# Reading the interface between a nanobody and ThiS

An arginine on a loop is the most distinctive residue of this site on ThiS, a sulfur carrier protein from Actinomycetes. Acidic residues precede it in the same loop, and neighboring strands offer a patch of nonpolar side chains.

Target sequence: MKVIINGEPRELPGGTSVADAVAAVTGGAPGAASGVAAALNDEVVRRSAWAGTPLKDADRLEVLTAVQGG

Starting nanobody: EVQLVESGGGLVQPGRSLTLSCAASGFLSIFNLVGWYRQAPGKQRELVAAIEGGVAAIADSVKGRFTISRDNAKNSIYLQMNSLRPEDTALYYCAAYSDATGRQYWGQGTQVTVSS

Computed backbone of the complex, before any changes:
């Protein structure tokens, strides 16, 4: 399926969740999810809902990360 | 009905700073995630900053320049914008999400124009 993540087109396997996409953007580290916000089609997705929220073709996902290095 | 009202926008020169404020008509503490979006002319709206659980997340395009904060006692959300650039010109929206209602609420927006 094709999605847009942070303004860039990406092709992802069917069944990819918001949690999976966030892990891919942040480098996959379990602790990297701290300080991360996600918005799917202009609606925020709470961190607790990421794993339960599947991506669909043509979805737009914004992934924001905490300020690195303090 | 919960209302969010933005203020603090205006015309500024490149390199200057602005602080945007967002006042909530009810208790801000009912909102689990708060944030700022912006929409430049001819572009899609983008999330630029958010706070969930006291932890701030910032878009890469403004990281190091923008800071978000919330003050529940003052029912306010703030966006500090430093080192403003012409490409930051946009309509800035405050947004807040509440688990209690399952809804995201939007302000009407405040215009920021960065030009010489």
């Amino acid at each position: 399926m094709k999605v847009i993540i942070n303004g860039e087109p990406r092709e992802l396997p069917g069944g990819t969740s918001v949690a999976d996409a966030v892990a891919a953007v942040t480098g996959g580290a379990p602790g990297a999810a701290s300080g991360v916000a996600a918005a799917l089609n202009d609606e925020v997705v709470r961190r607790s809902a990421w794993a339960g929220t599947p991506l669909k073709d043509a979805d737009r996902l914004e992934v924001l990360t905490a300020v690195q290095g303090g | 009905e919960v209302q969010l009202v933005e203020s603090g926008g205006g015309l500024v020169q490149p390199g200057r700073s602005l602080t945007l404020s967002c006042a909530a008509s009810g208790f801000l503490s009912i909102f689990n995630l708060v944030g700022w979006y912006r929409q430049a002319p001819g572009k899609q709206r983008e999330l630029v900053a958010a706070i969930e659980g006291g932890v701030a997340a910032i878009a890469d395009s403004v990281k190091g320049r923008f800071t978000i904060s919330r003050d529940n006692a003052k029912n306010s959300i703030y966006l500090q914008m430093n080192s403003l650039r012409p490409e930051d010109t946009a309509l800035y929206y405050c947004a807040a999400y509440s688990d209690a209602t399952g809804r995201q609420y939007w302000g009407q927006g405040t215009q920021v124009t960065v030009s010489s």

Every structure here is a computational estimate, as is every gain, loss or tie, and none is a measurement. Residues are numbered sequentially along each chain, without an antibody scheme.

At the start, all three of the nanobody's binding loops (CDR1, CDR2 and CDR3) meet the target's Arg46. CDR2 also lies against the strand carrying the target's Leu64 and Thr65, while framework residues surround the target's Asp42. Each trial makes an edit to the incumbent, the best nanobody so far.

## 1. What does phenylalanine in place of Ala59 do?

The variant is predicted to bind worse, so the starting design remains the incumbent. Ala59, in CDR2, rests its methyl group against the target's Leu64. With phenylalanine, the complex cannot be modelled reliably. The ring may be too bulky for this spot, though there are no new contacts to confirm it.

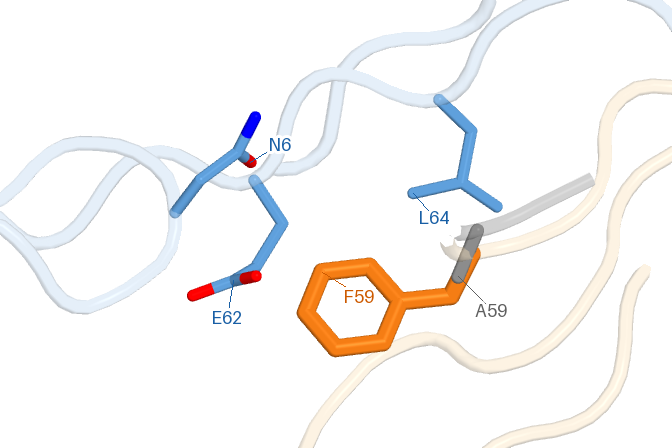
Phenylalanine (orange) in place of the binder's Ala59 (gray), with the target's Asn6, Glu62 and Leu64 in blue. These views use one predicted model apiece and draw its polar contacts as dashes; the text counts only contacts that most of the models share.

## 2. How does asparagine in place of Glu52 fare?

It gives a poorer predicted binder and is dropped. Glu52, in CDR2, lies against the target's Arg46 and forms a salt bridge with it, a pairing of opposite charges. Asparagine is shorter and neutral, so losing that attraction is a likely cause, but the variant yields no dependable structure to inspect.

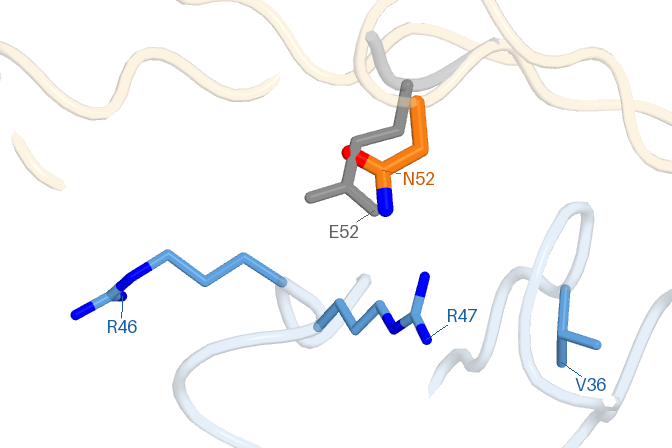
Asparagine in place of Glu52, with the target's Val36, Arg46 and Arg47.

## 3. What comes of aspartate in place of Gly53?

This design is a better predicted binder and becomes the incumbent. Gly53, in CDR2, has no side chain and no lasting contact with the target. Aspartate forms a salt bridge with the target's Arg46. An arginine's broad, positively charged tip can engage several carboxylates, and the added pairing probably explains the gain.

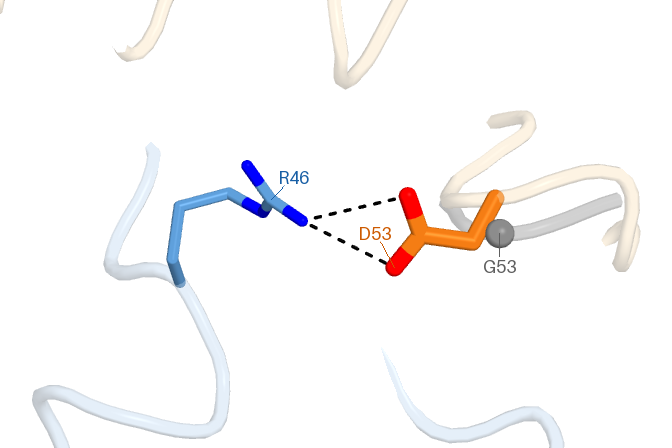
Aspartate in place of Gly53, with the target's Arg46.

## 4. What happens with tyrosine in place of Asp99?

The result is inferior by the score, and Asp99 stays. This CDR3 aspartate makes a salt bridge with the target's Arg46, whereas tyrosine only leans against it. The binder's Glu52 and Asp53 lose their bridges to that arginine too, and its Asn32 loses contact, which suggests that these interactions depend on one another.

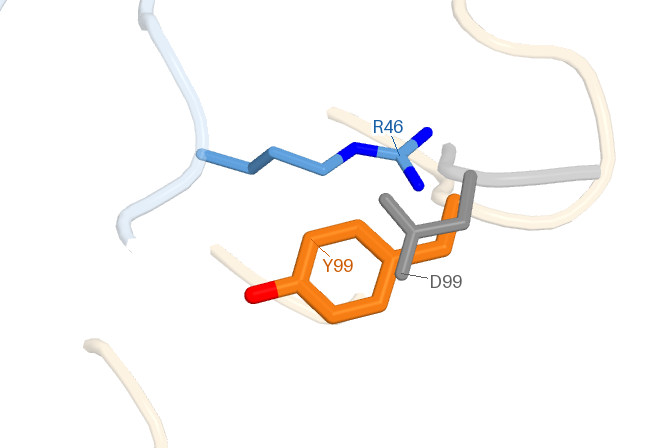
Tyrosine in place of Asp99, with the target's Arg46.

## 5. How does the design respond to tryptophan in place of Ala57?

It is predicted to bind worse, and the edit is set aside. Ala57, in CDR2, touches the target's Leu64 and Thr65. Tryptophan keeps these, spreads over the target's Val36, Ala37 and Ala66, and hydrogen-bonds to the backbone of its Gly35.

Elsewhere, the binder's Asn32 and Glu52 stop packing against the target's Arg46, and the binder's Tyr37 leaves the target's Ala39. The large ring seems to win local contact by shifting the rest of the interface.

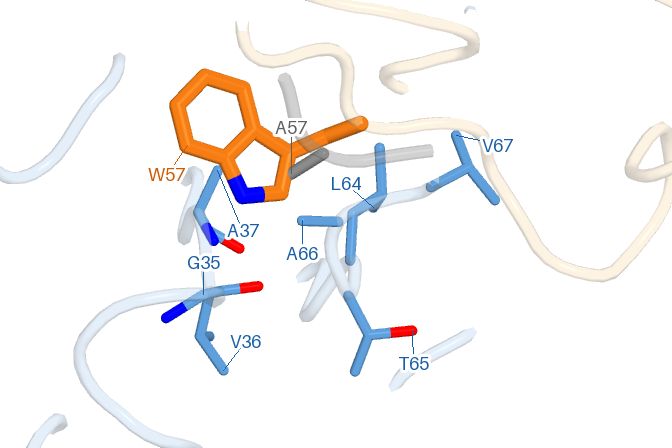
Tryptophan in place of Ala57, with the target's Gly35 to Ala37 and Leu64 to Val67.

## 6. What is the effect of tryptophan in place of Ala59?

A poorer predicted binder results, so the incumbent stands. Where alanine meets only the target's Leu64, tryptophan also reaches its Asn6 and Glu62. The binder's Leu33 gains contact with the target's Arg46, and the binder's Glu52 hydrogen-bonds to the target backbone at Arg47.

However, framework Arg45 loses its salt bridge to the target's Asp42, and framework Leu47 parts from the target's Glu62. Making room for the ring may cost more than the new contacts return.

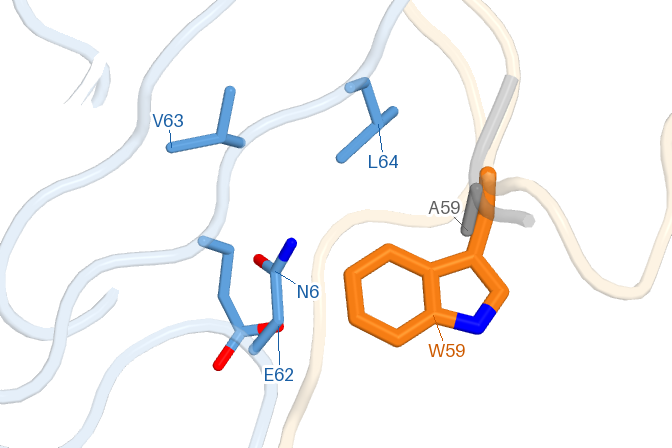
Tryptophan in place of Ala59, with the target's Asn6, Glu62, Val63 and Leu64.

## 7. What does glutamate in place of Asn32 do?

The variant is predicted to bind about as well as the incumbent, which keeps Asn32. Either side chain at this CDR1 position lies against the target's Arg46. Glutamate forms no salt bridge, so a negative charge near the arginine is apparently not enough by itself.

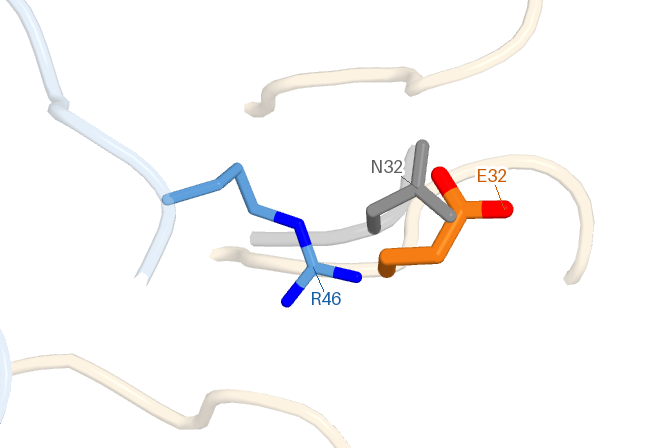
Glutamate in place of Asn32, with the target's Arg46.

## 8. How does valine in place of Ala57 fare?

It is superior by the score, and the new incumbent carries Val57 alongside Asp53. Valine touches the target's Leu64 and Thr65 just as alanine does, so the contacts alone do not explain the gain. Its branched side chain plausibly fills the space against the strand more snugly, without the bulk of tryptophan.

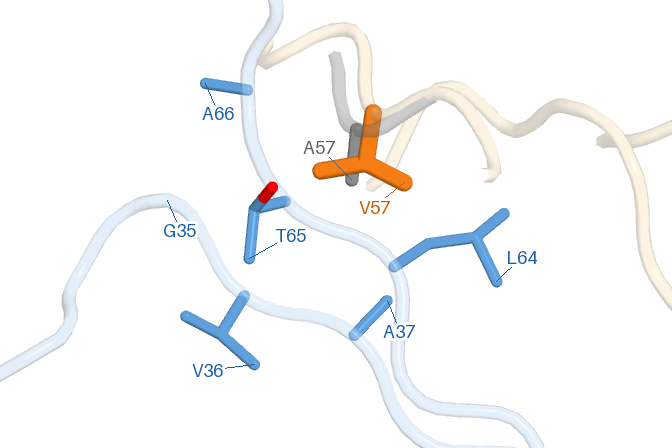
Valine in place of Ala57, with the target's Gly35 to Ala37 and Leu64 to Ala66.

## 9. What comes of histidine in place of Gln104?

The nanobody is predicted to bind worse, and glutamine is retained. Gln104, in CDR3, hydrogen-bonds to the target backbone at Asp42 and Val44. Histidine sits against the target's Glu43 and Val44 without those bonds. A flexible side chain ending in an amide probably matches this loop's backbone better than a ring can.

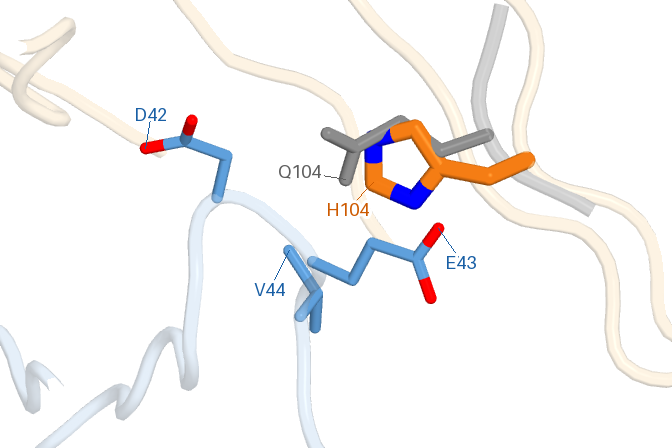
Histidine in place of Gln104, with the target's Asp42, Glu43 and Val44.

## 10. With Val57 in the binder, what does tryptophan in place of Ala59 do?

It again makes a poorer predicted binder and is not kept. As before, the ring extends beyond the target's Leu64 to its Asn6 and Glu62. This time framework Glu46 is no longer near the like charge of the target's Glu62. That ought to be favorable, so the contacts leave the loss unexplained, although bulk is the common thread at this position.

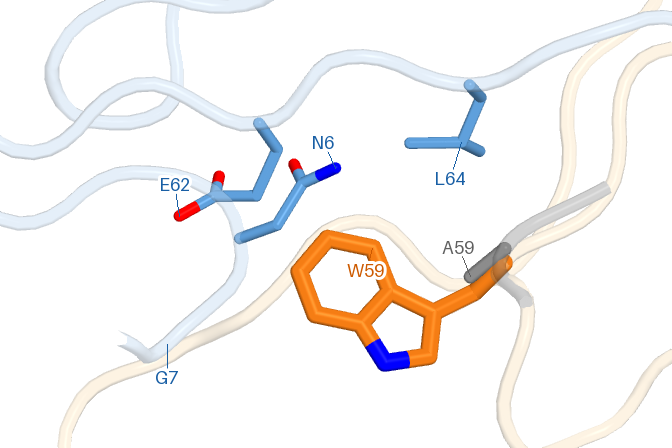
Tryptophan in place of Ala59, with the target's Asn6, Gly7, Glu62 and Leu64.

## 11. What happens with leucine in place of Val57?

The two designs are about level by the score, and Val57 stays. Leucine keeps valine's contacts with the target's Leu64 and Thr65 and adds the target's Gly35, Val36, Ala37 and Ala66. A medium-sized aliphatic side chain seems sufficient here, with no further reward for a wider footprint.

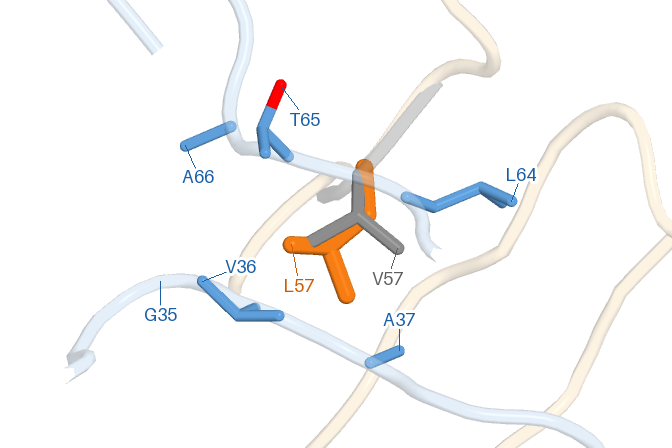
Leucine in place of Val57, with the target's Gly35 to Ala37 and Leu64 to Ala66.

## 12. What is the effect of arginine in place of Gln104?

This is a far poorer predicted binder, and the incumbent holds. Glutamine bonds to the target backbone at Asp42 and Val44, while arginine leaves the nanobody without a trustworthy placement. Although the target loop is acidic, arginine is longer and its side chain cannot accept hydrogen bonds, so it may be unable to stand in for the amide.

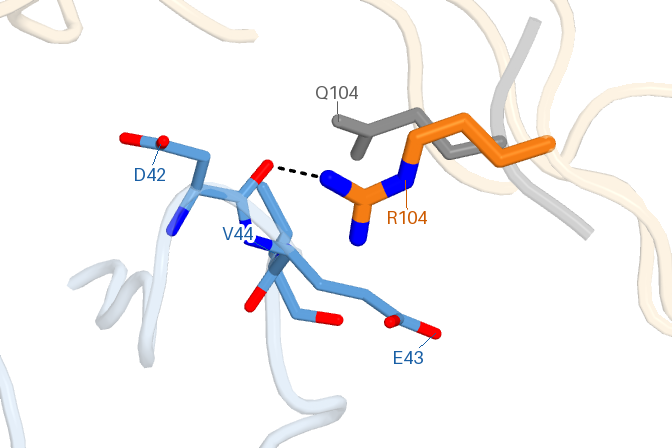
Arginine in place of Gln104, with the target's Asp42, Glu43 and Val44.

## 13. How does the design respond to lysine in place of Tyr97?

It comes out inferior by the score, so Tyr97 remains. This CDR3 tyrosine lies against the target's Val44 and Arg46. Lysine turns instead to the target's Glu43 and forms a salt bridge.

The binder's Leu33 and Val57 pick up the target's Arg46 and Ala37, respectively. Meanwhile the binder's Asn32 leaves that arginine, and its Gln104 loses the bond to the target's Val44 backbone. The new charge pair apparently cannot make up for these losses and the missing ring.

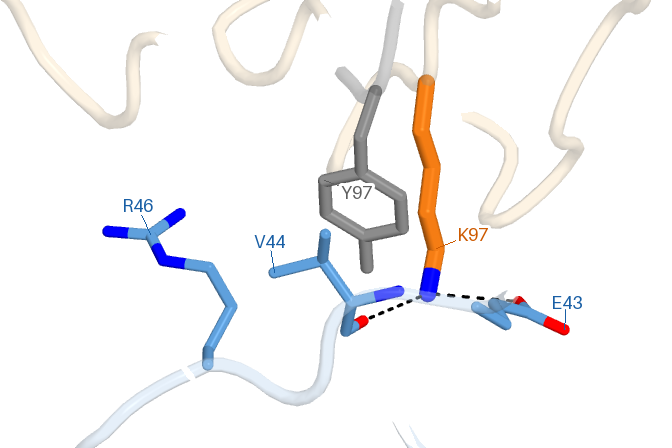
Lysine in place of Tyr97, with the target's Glu43, Val44 and Arg46.

## 14. What does leucine in place of Tyr97 do?

The variant is predicted to bind far worse and is discarded. No reliable complex emerges to compare with tyrosine's contacts on the target's Val44 and Arg46. Leucine is hydrophobic but lacks a flat aromatic face, which may be what this position needs.

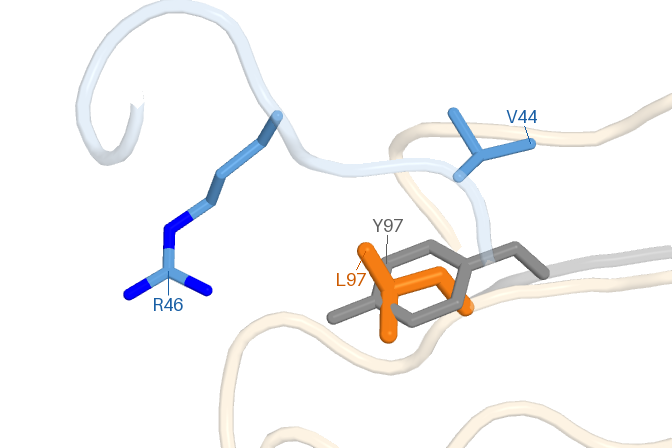
Leucine in place of Tyr97, with the target's Val44 and Arg46.

## 15. How does valine in place of Tyr97 fare?

It too is far inferior by the score, leaving the incumbent unchanged. The binding arrangement is too uncertain to read, but valine is probably too short to span the target's Val44 and Arg46 as tyrosine does. Together, the replacements at this position point to a role for the ring.

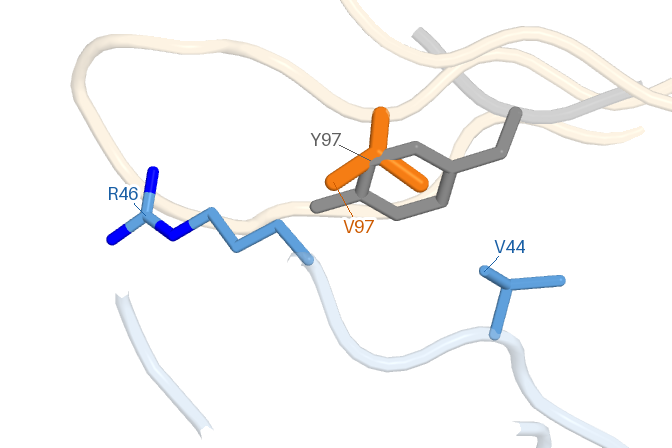
Valine in place of Tyr97, with the target's Val44 and Arg46.

## 16. What happens with phenylalanine in place of Leu33?

The design is predicted to bind better, and Phe33 joins Asp53 and Val57 in the incumbent. Both leucine and phenylalanine at this CDR1 position touch the target's Val44, so no new partner accounts for the gain. The broader nonpolar ring may cover that valine more fully.

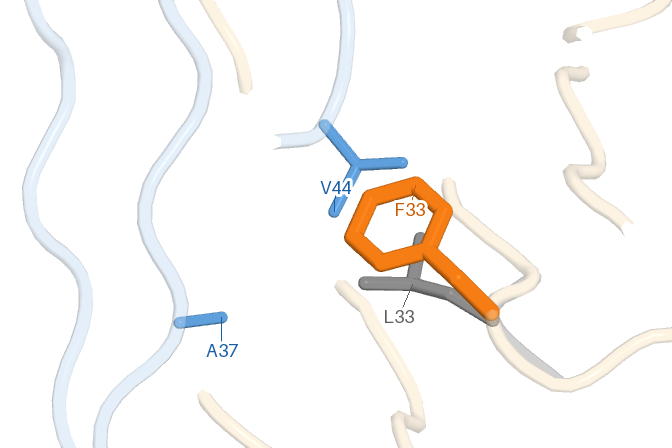
Phenylalanine in place of Leu33, with the target's Ala37 and Val44.

## 17. What comes of histidine in place of Phe33?

Histidine makes a poorer predicted binder, and Phe33 is kept. Contact with the target's Val44 persists. In addition, the binder's Glu52 reaches the target's Ala37, and the binder's Val55 and Val57 reach the target's Gly35. Despite these additions, a smaller, more polar ring is presumably a less suitable partner for the target's valine.

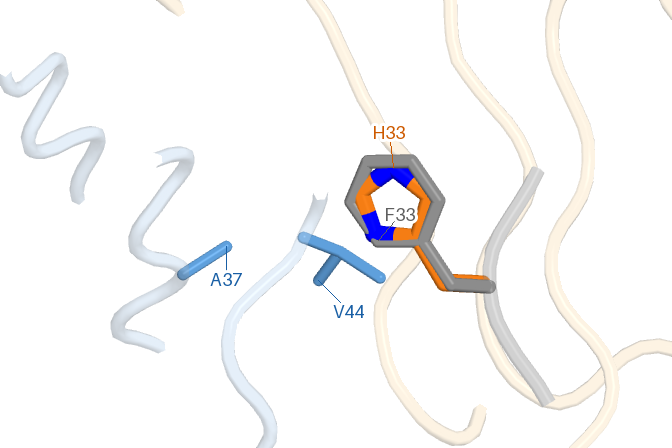
Histidine in place of Phe33, with the target's Ala37 and Val44.

## 18. What is the effect of glycine in place of Ala59?

Predicted binding is essentially unchanged, and the incumbent keeps alanine. Ala59 rests on the target's Leu64, which glycine only grazes. Since removing the methyl group makes little difference while large rings fare worse, staying small seems to matter more here than the contact itself.

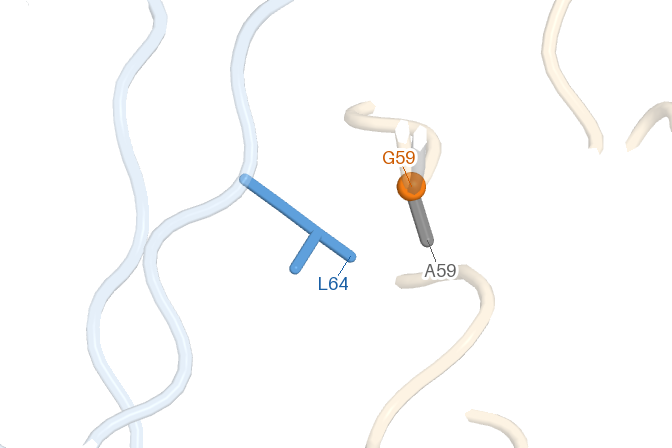
Glycine in place of Ala59, with the target's Leu64.

## Which design ranks highest?

The incumbent from trial 16 is the best overall and a far better predicted binder than the start, with a confidently modelled interface. It carries phenylalanine in place of Leu33, aspartate in place of Gly53 and valine in place of Ala57.

Final nanobody: EVQLVESGGGLVQPGRSLTLSCAASGFLSIFNFVGWYRQAPGKQRELVAAIEDGVAVIADSVKGRFTISRDNAKNSIYLQMNSLRPEDTALYYCAAYSDATGRQYWGQGTQVTVSS

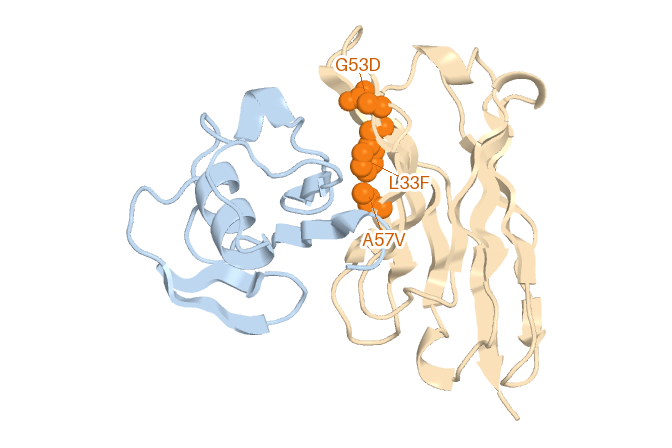
The whole final complex, with the target in pale blue, the binder in pale orange and the side chains that differ from the start as orange spheres.

## What does this target want from a binder?

Around the target's Arg46, the predictions favor acidic side chains placed to form salt bridges, as the binder's Glu52, Asp53 and Asp99 are. Beside them, they favor aromatic rings on the binder: Tyr97 across the target's Val44 and Arg46, and nonpolar Phe33 on that same valine. At binder position 104 they prefer glutamine, whose amide bonds to the backbone of the target loop.

Along the strand bearing the target's Leu64 and Thr65, the predictions favor moderate size: valine or leucine at binder position 57, and alanine or glycine at 59. The binder's Ile58 and Lys63 hydrogen-bond to this strand, while its Tyr37, Arg45 and Trp106 surround the target's Asp42. These interactions appear in both the starting and final models, though no trial edits those positions.

The changes to avoid in the binder, by these predictions, are tryptophan at 57, large rings at 59, histidine at 33, and giving up the acids at 52 and 99, the tyrosine at 97 or the glutamine at 104. Touching more of the target does not by itself make a better predicted binder. The favored edits suit their own spot and leave the main interactions around them intact.